# Side-chain replacements in a minibinder against a bacterial glutathione peroxidase

The binder covers a largely hydrophobic helical surface of a bacterial glutathione peroxidase, together with neighbouring loops. It is a 64-residue minibinder that meets this target through its first two helices and the loop after the second.

Target sequence: MMSGVYDVSINNMEGRPIELSEYKGKVLLIVNVASRCGYTPQYKGLQALHEKYESKGLCILAFPCNDFADQEPGSEQEIREFCDSKYGVKFYVFAKIKIRGSSPHPLYGYLEALQFPVMRAEGVKAKLFQGFANMMFWLKVGRSPGVGEVQWNFHKFIISQEGEVKGHFASDCDPFNSKIITCIEQELGK

Starting binder sequence: DEEKERLIKRILKAVKRFIKYLRRNGVELDREFIKDIVEIAAIFITDGGLNKEDIEALAEAASA

Co-folded model of the target and the binder:
Amino acid sequence: MMSGVYDVSINNMEGRPIELSEYKGKVLLIVNVASRCGYTPQYKGLQALHEKYESKGLCILAFPCNDFADQEPGSEQEIREFCDSKYGVKFYVFAKIKIRGSSPHPLYGYLEALQFPVMRAEGVKAKLFQGFANMMFWLKVGRSPGVGEVQWNFHKFIISQEGEVKGHFASDCDPFNSKIITCIEQELGK
Amino acid sequence: DEEKERLIKRILKAVKRFIKYLRRNGVELDREFIKDIVEIAAIFITDGGLNKEDIEALAEAASA
């Protein structure tokens, strides 16, 4: 049983374990990423968030994941080269992890078990996106997604300076969406 | 090329499946909705490479 986010160990791109407790006191933005997704351009917005808030205590932790339509097939070396060359990424990118299936990484097992409500973009197009995402999830998994489950690439979790989950945002919620910015600034302002 | 053609077929198949689901649930679909659905499906199936003509052709094929 996982008792908190800081009890989690994650692997850097070289395969070395890192304890999330090393990030105590930072506001964390945890995001599952992919290099071959229609939302891969969100790396640009994530980098801009890093530039704007890193000195104020935001730490972005990106986790490559191949579980959503096989859109992150490359090795850790290839992923690092892509992030550096295409988007100039300066935030932390970790070793590839699993989220779906029988053996999800403990970090995402913990985050999903909280059943934190997912915040979504607004409007008719966002509703169509959600319906389509539900269909794609059903086709692969054979059931509807549960509350708080990661449905696709580029889901974001915001973690307080004390390790408490404060937000979960769906794929179509752009990094500079007002809901994300409000959450970040509220947690940094404590 | 052959890879783009395969992606277009996958997108069309997924779009038609979603349209069928929406119609069974009483949702009325105009051409703009079908174009939005095509754009959304492309997010799930490809990392880009569809131009405006591709989107229009897919929307037309999905409307048939």
């Amino acid at each position: 049983m996982m008792s908190g986010v800081y009890d989690v160990s994650i692997n850097n791109m070289e395969g070395r374990p890192i304890e999330l407790s090393e990030y105590k006191g930072k506001v964390l933005l945890i995001v599952n990423v992919a290099s071959r997704c229609g939302y891969t351009p969100q790396y640009k917005g994530l980098q801009a968030l890093h530039e704007k808030y890193e000195s104020k205590g935001l730490c972005i932790l990106a986790f490559p994941c191949n579980d959503f339509a096989d859109q992150e097939p490359g090795s850790e070396q290839e992923i690092r080269e892509f992030c550096d060359s295409k988007y100039g990424v300066k935030f932390y990118v970790f070793a590839k992890i699993k989220i779906r299936g029988s053996s999800p990484h403990p970090l995402y097992g913990y985050l999903e078990a909280l059943q934190f409500p997912v915040m979504r973009a607004e409007g008719v197009k966002a509703k169509l996106f959600q319906g389509f995402a539900n269909m794609m999830f059903w086709l692969k998994v054979g059931r509807s997604p549960g509350v708080g489950e990661v449905q696709w690439n580029f889901h974001k979790f915001i973690i307080s300076q004390e390790g408490e989950v404060k937000g979960h945002f769906a794929s179509d919620c752009d990094p500079f969406n007002s809901k994300i910015i409000t959450c970040i600034e509220q947690e940094l302002g404590k | 090329d052959e890879e783009k053609e395969r992606l277009i077929k996958r997108i069309l198949k997924a779009v038609k499946r979603f349209i069928k689901y929406l119609r069974r649930n009483g949702v009325e679909l105009d051409r703009e909705f079908i174009k939005d659905i095509v754009e959304i499906a492309a997010i799930f199936i490809t990392d880009g490479g569809l131009n405006k003509e591709d989107i229009e052709a897919l929307a037309e094929a999905a409307s048939a």

On the target, the helical surface runs from V124 to L139, with the positively charged K125 near one end and L128, F129, F132, M135 and M136 supplying nonpolar side chains. Beside it lie the R36 to Y39 segment, Q71 and W152.

All structures and effects described here come from computational prediction, and none is measured. Each variant is built on, and compared with, the reference: the best design up to that point, initially the starting binder.

## I40F

The first variant carries I40F, and it is predicted to bind far more loosely than the reference. In the binder's second helix, I40 rests against the target's L128, F129 and F132. Phenylalanine keeps these partners and also reaches the target's K125, while the binder's I37 loses L128. The contacts alone do not explain so large a drop, though a rigid ring may fit poorly where isoleucine sits comfortably.

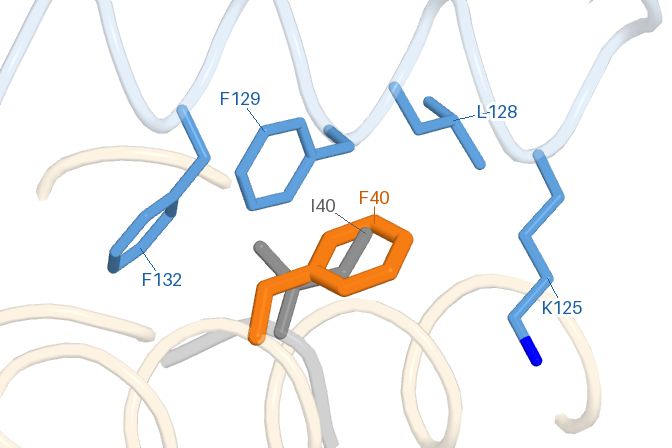
I40F beside the target's K125, L128, F129 and F132, with the old side chain in gray, the new one in orange and target residues in blue. Only one of the repeated predictions is pictured each time, with dashes for its possible hydrogen bonds; the discussion ignores those that don't recur across predictions.

## E39Y

The E39Y variant is predicted to show much weaker binding than the reference. The binder's E39, in the second helix, forms a salt bridge with the target's K125. Tyrosine has no negative charge to offer the lysine and finds no lasting partner, so the missing charge pair is the likely cost.

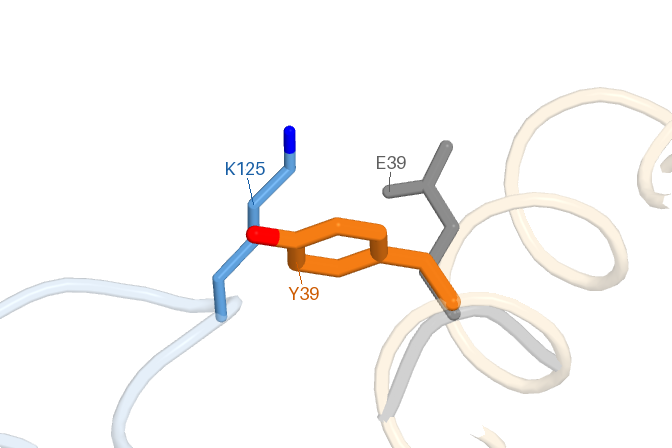
E39Y with the target's K125.

## E39N

The interaction between the target and the E39N variant is predicted to suffer badly. Asparagine is polar, but shorter than glutamate and uncharged. It too gives up the salt bridge to the target's K125 and gains nothing, and the binder's I37 slips off the target's L128. With two very different neutral residues faring alike, the position appears to need its charge.

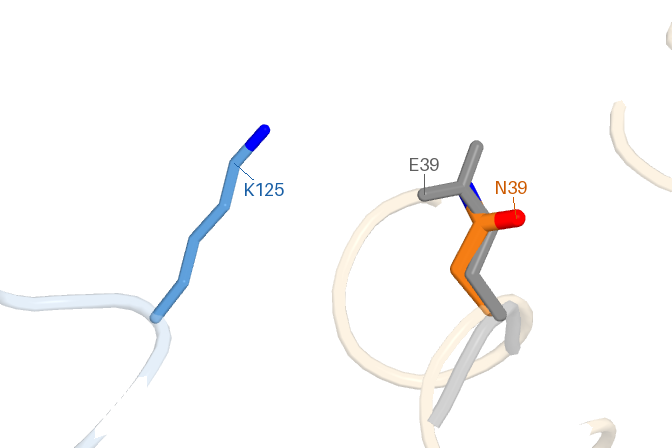
E39N next to the target's K125.

## F18I + I45N

As far as predicted binding goes, F18I + I45N is strongly detrimental. In the reference, F18 of the binder's first helix lies across the target's G131, F132 and M135, while I45 in the second helix only grazes the target's Q71. The variant cannot be placed reliably on the target, so its contacts are unknown. A glycine leaves room on a helix surface that a flat ring could cover well, but either replacement may be responsible.

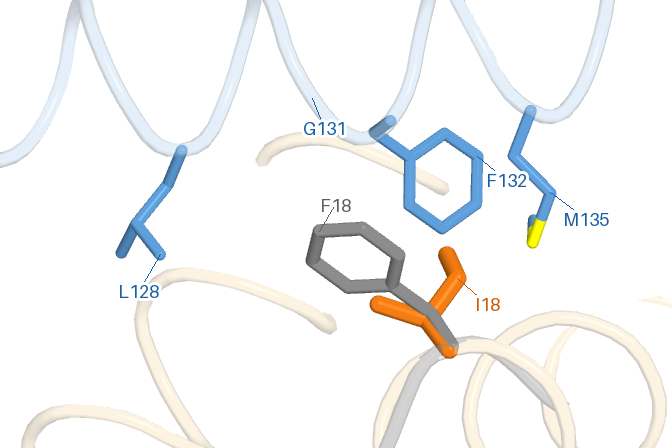
F18I near the target's L128, G131, F132 and M135, with the variant superimposed on the earlier design's pose.

## F44Y

Here the replacement is F44Y, and the modelled binder is much looser than the reference. At the end of the binder's second helix, F44 nestles among the target's F129, F132, A133, M136 and W152, with a backbone hydrogen bond to Q71. Tyrosine keeps all of these except M136. Elsewhere the binder's A14 gains the target's F132, and its I37 loses L128. The added hydroxyl may be hard to accommodate in so nonpolar a pocket.

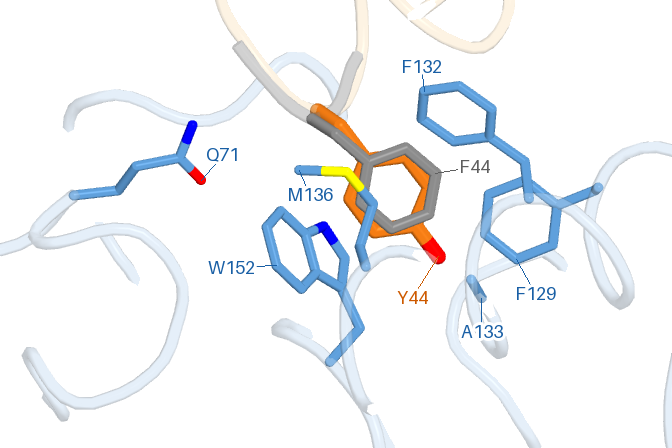
F44Y among the target's Q71, F129, F132, A133, M136 and W152.

## F18R + D47N

The F18R + D47N variant is expected to show far weaker binding than the reference. It puts a charge where the binder's F18 covers a nonpolar patch, and removes one from the loop residue D47, which lies against the target's R36 and C37. No dependable binding arrangement emerges. Both changes are chemically plausible causes, and this variant does not separate them.

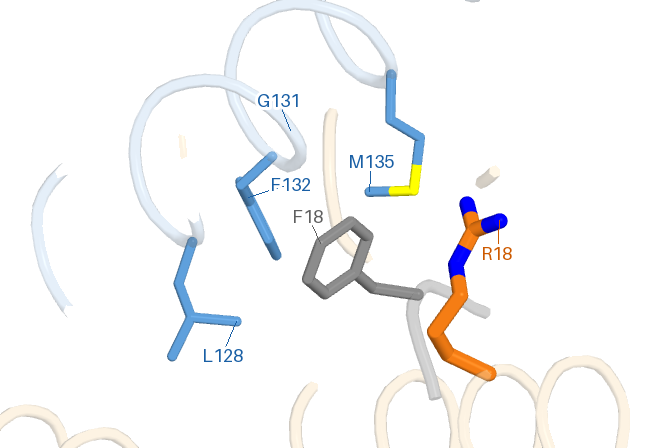
F18R near the target's L128, G131, F132 and M135, with the variant overlaid on the earlier design's pose.

## I37M + I43L

The target's interaction with the I37M + I43L variant suffers heavily in the prediction. Both positions are in the binder's second helix. Methionine at 37 keeps the target's L128 but loses F132. Leucine at 43 keeps the backbone hydrogen bond and contact with the target's G38 but loses its Y39. The binder's F44 also loses the target's M136, while A14 gains F132. Both replacements are hydrophobic, which suggests that shape matters too, although neither can be singled out.

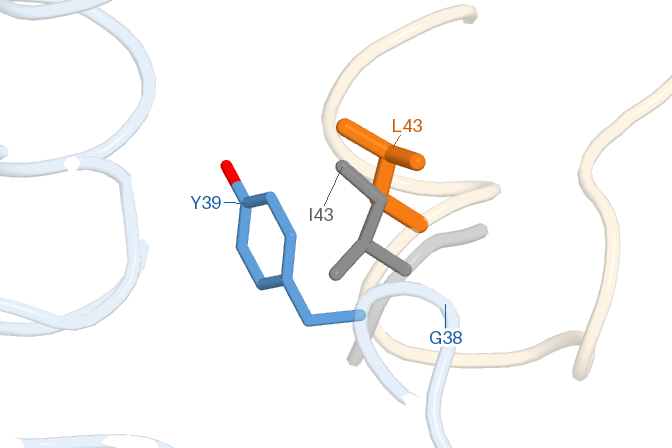
I43L beside the target's G38 and Y39.

## F18E + I43L

For predicted binding, F18E + I43L is detrimental. This time leucine at 43 preserves the isoleucine's contacts, including the target's Y39. Glutamate at 18 holds only the target's F132, giving up G131 and M135, and the binder's neighbouring R17 loses M135 and L139. The first helix thus sheds much of its grip, plausibly because a carboxylate suits this greasy patch poorly, though I43L may contribute.

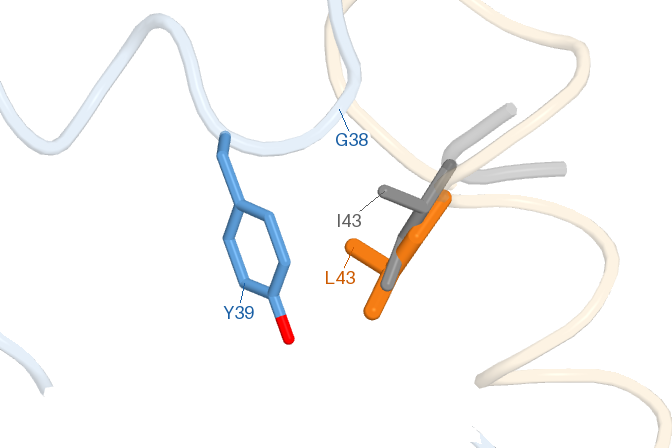
I43L, from the F18E + I43L variant, with the target's G38 and Y39.

## D47N

With D47N alone, the binder is predicted to be looser than the reference. Asparagine in this loop position stays against the target's R36 but loses C37. It is about the size of aspartate, so a weaker attraction to the arginine is a reasonable explanation, even though the reference has no salt bridge there. The penalty is smaller than for F18R + D47N, which suggests that F18R adds harm of its own.

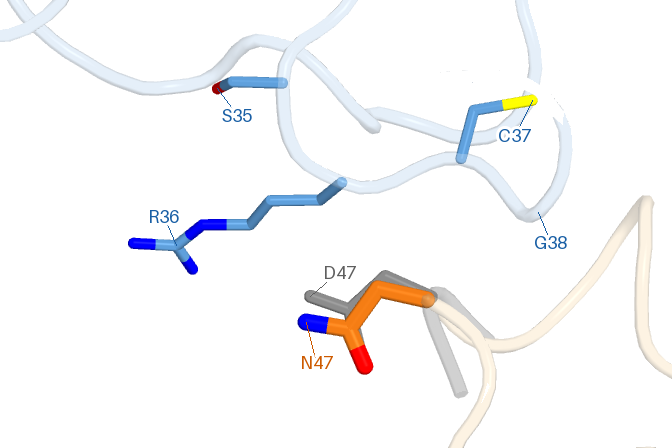
D47N near the target's S35, R36, C37 and G38.

## D36I

The D36I variant is predicted to show stronger binding than the reference. The binder's D36, in the second helix, touches the target's K125 and forms a salt bridge with it. Isoleucine gives up the bridge but stays against the lysine and also reaches the target's L128, which the binder's I37 releases.

A lysine has a long hydrocarbon stem beneath its charged tip. With the binder's E39 available to pair with the tip, position 36 seems better spent covering the stem and the nearby leucine. D36I is carried forward into the new reference.

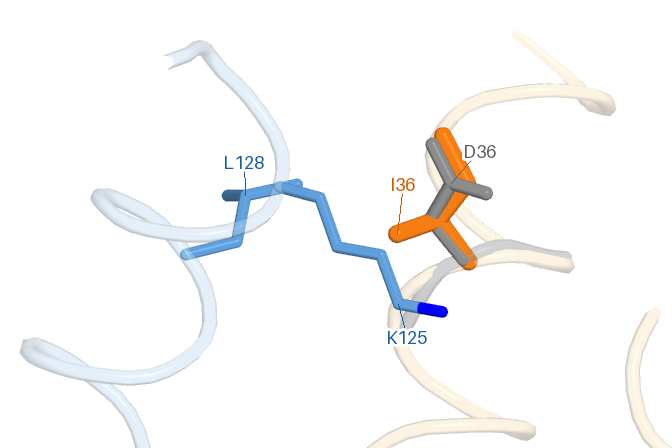
D36I against the target's K125 and L128.

## I40V + F44V

The interaction between the target and the I40V + F44V variant is computed to suffer greatly. Valine at 40 keeps the target's K125, L128, F129 and F132, whereas valine at 44 no longer reaches A133 or M136. The binder's I37 trades the target's F132 for L128, and its I45 picks up F132. Shrinking both central side chains probably leaves the interface underfilled, with the share of each unknown.

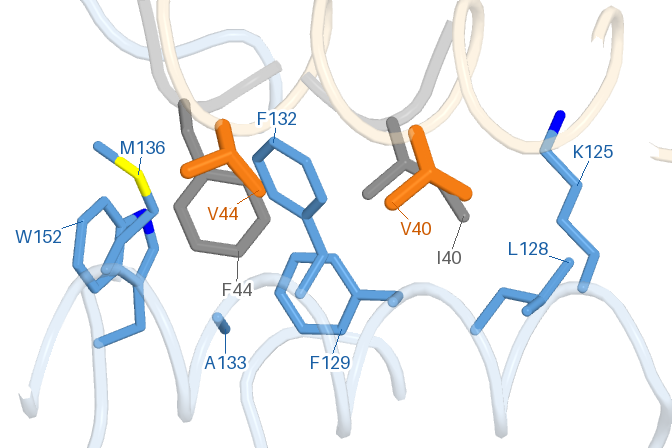
F44V and I40V with the target's K125, L128, F129, F132, A133, M136 and W152.

## F18L + F44L

As for predicted binding, F18L + F44L is highly detrimental. The binder loses both the ring over the target's G131 and M135 and the ring in the pocket by W152. The complex is modelled too uncertainly to read new contacts. Leucine is nonpolar but shorter and forked, so hydrophobicity alone appears insufficient at one or both positions.

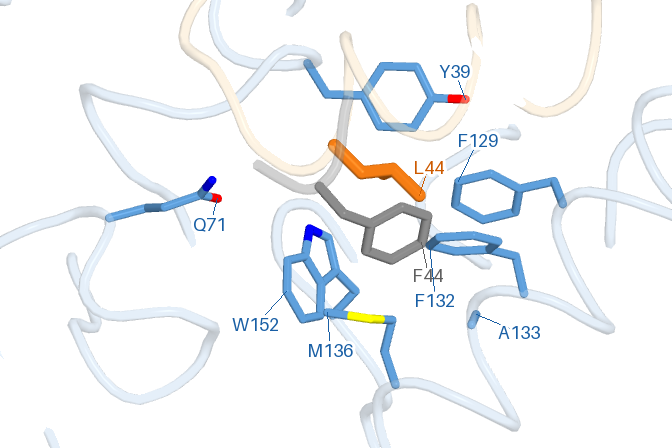
F44L among the target's Y39, Q71, F129, F132, A133, M136 and W152, with the variant placed on the earlier design's pose.

## F44M

This variant carries F44M, and it is predicted to be a tighter binder than the reference. Methionine keeps the target's F129, F132, A133 and W152, and the backbone hydrogen bond to Q71, and adds a backbone hydrogen bond to W152. It lets go of the target's M136, but the binder's I45 takes up that contact and makes its own backbone hydrogen bond to Q71. The binder's I37 also regains the target's L128.

The pocket therefore does not seem to require an aromatic ring. A long, flexible, unbranched side chain may fill it while letting the helix end settle against the target, which the bulkier tyrosine and short valine might not allow. F44M joins D36I in the reference.

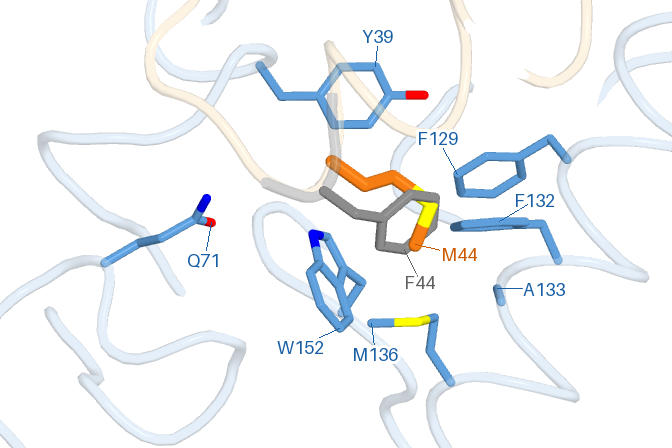
F44M among the target's Y39, Q71, F129, F132, A133, M136 and W152.

## A14V + F18W

The A14V + F18W variant is expected to bind much more weakly than the reference. In the binder's first helix, A14 and F18 both touch the target's F132, and both are enlarged here. The prediction yields no trustworthy placement on the target. Crowding around F132 is a possible cause, but there are no new contacts to confirm it.

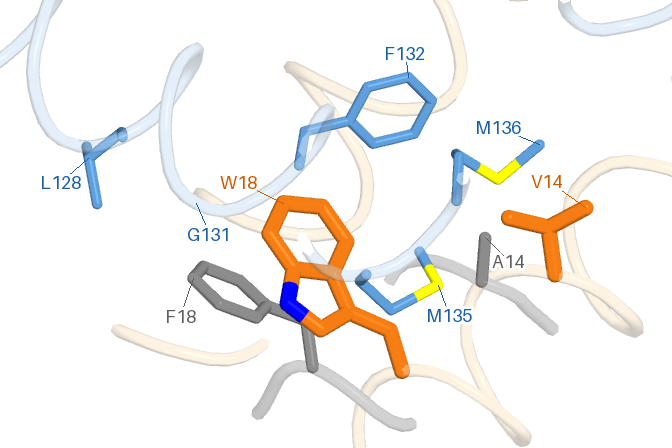
F18W and A14V near the target's L128, G131, F132, M135 and M136, with the variant superimposed on the earlier design's pose.

## I43E + T46G

The interaction between the target and the I43E + T46G variant is predicted to benefit. Glutamate at 43 loses the packing against the target's G38, keeps the backbone hydrogen bond to it and the contact with Y39, and adds a salt bridge to K125. Glycine at loop position 46 retains its own backbone hydrogen bond to the target's G38 and gains one to Q71. The binder's M44 now touches the target's Y39, while its I37 loses L128.

The new charge pair and glycine's backbone freedom could each help, and their effects are not separated. Both replacements are carried forward.

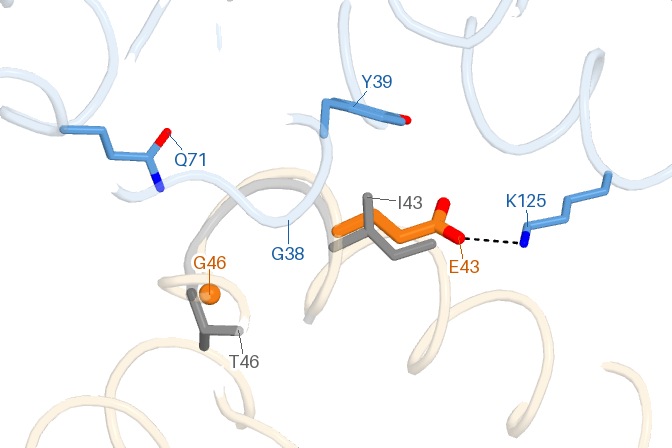
I43E and T46G with the target's G38, Y39, Q71 and K125.

## E3F + A42G

In terms of predicted binding, E3F + A42G is detrimental. The binder's E3, early in the first helix, only brushes the target's R36, whereas phenylalanine rests against it. Position 42 stays marginally in touch with the target's G38. The binder's D47 gains a salt bridge to R36 and its E39 packs against K125, while M44 loses the target's Y39. These mostly added contacts do not explain the decline. Glycine may destabilize the second helix, but it is not tested alone.

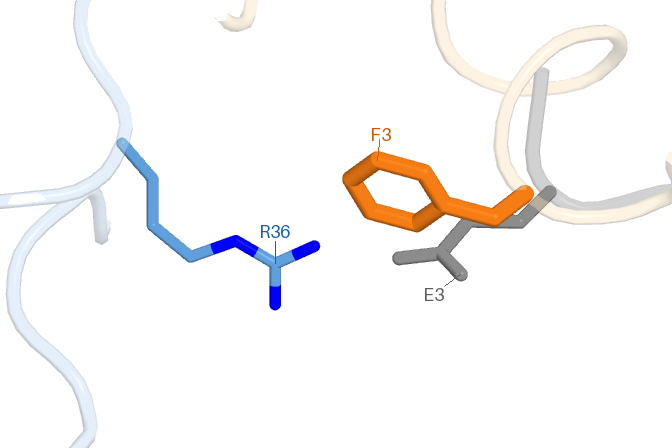
E3F beside the target's R36.

## E39R + M44N

With E39R + M44N, the resulting binder is predicted to be far looser than the reference. Arginine at 39 replaces the acidic partner of the target's K125 with a like charge and makes no persistent contact. Asparagine at 44 abandons the pocket and the backbone hydrogen bonds to the target's Q71 and W152, touching only M136. The whole binder sits differently, probably because both a charge pair and a hydrophobic anchor are gone.

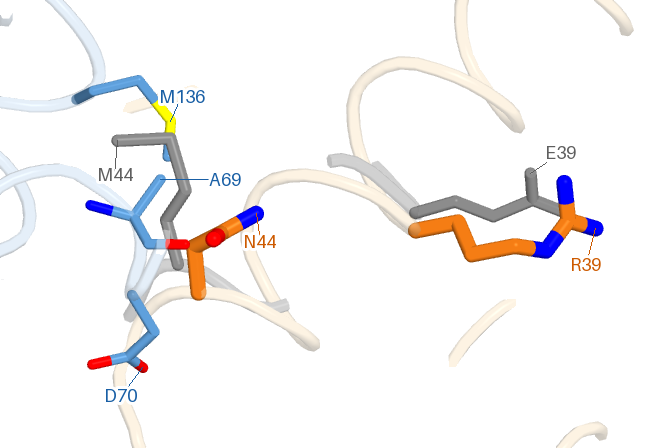
M44N and E39R with the target's A69, D70 and M136, with the old binder overlaid on the new pose.

## The resulting design

The best design overall carries D36I + I43E + F44M + T46G. It is predicted to bind far better than the starting binder, and its interface is modelled with confidence.

Final binder sequence: DEEKERLIKRILKAVKRFIKYLRRNGVELDREFIKIIVEIAAEMIGDGGLNKEDIEALAEAASA

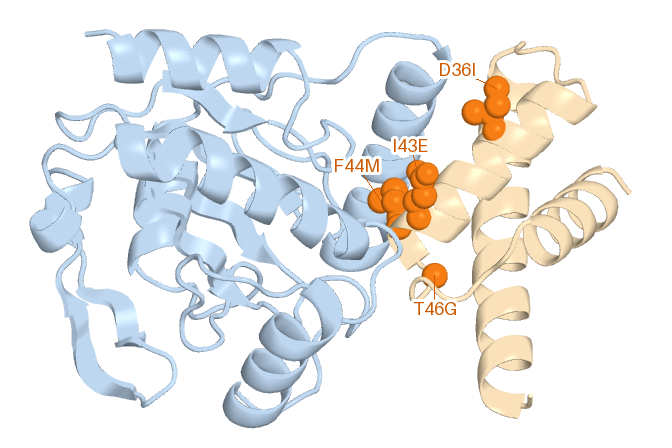
The whole final complex, with the target in pale blue, the binder in pale orange and side chains that differ from the start as orange spheres.

## What this target wants from a binder

The predictions favor a closely fitted nonpolar core around the target's F132. On the binder, that means isoleucine at 40 and methionine at 44, supported by I37, A41 and I45, with A14, R17 and F18 covering the stretch from the target's G131 to L139. Every variant that replaces F18 fares worse, although each carries a second replacement.

Around the target's K125, they favor glutamate at binder position 39 for the charged tip and isoleucine at 36 for the stem and the adjacent L128. Glutamate at 43 and glycine at 46 are favored as a pair, adding a salt bridge to K125 and a backbone hydrogen bond to Q71 while preserving those to G38. Aspartate is preferred to asparagine at 47, beside the target's R36.

The predictions argue against losing the acid at binder position 39, against phenylalanine at 40 and against tyrosine at 44. Less directly, since these come from paired replacements, they discourage short or polar residues at 44, charges at 18, and enlarging 14 and 18 together. A variant can gain contacts and still be predicted to bind more weakly, so how well a side chain fits its site appears to matter more than how much it touches.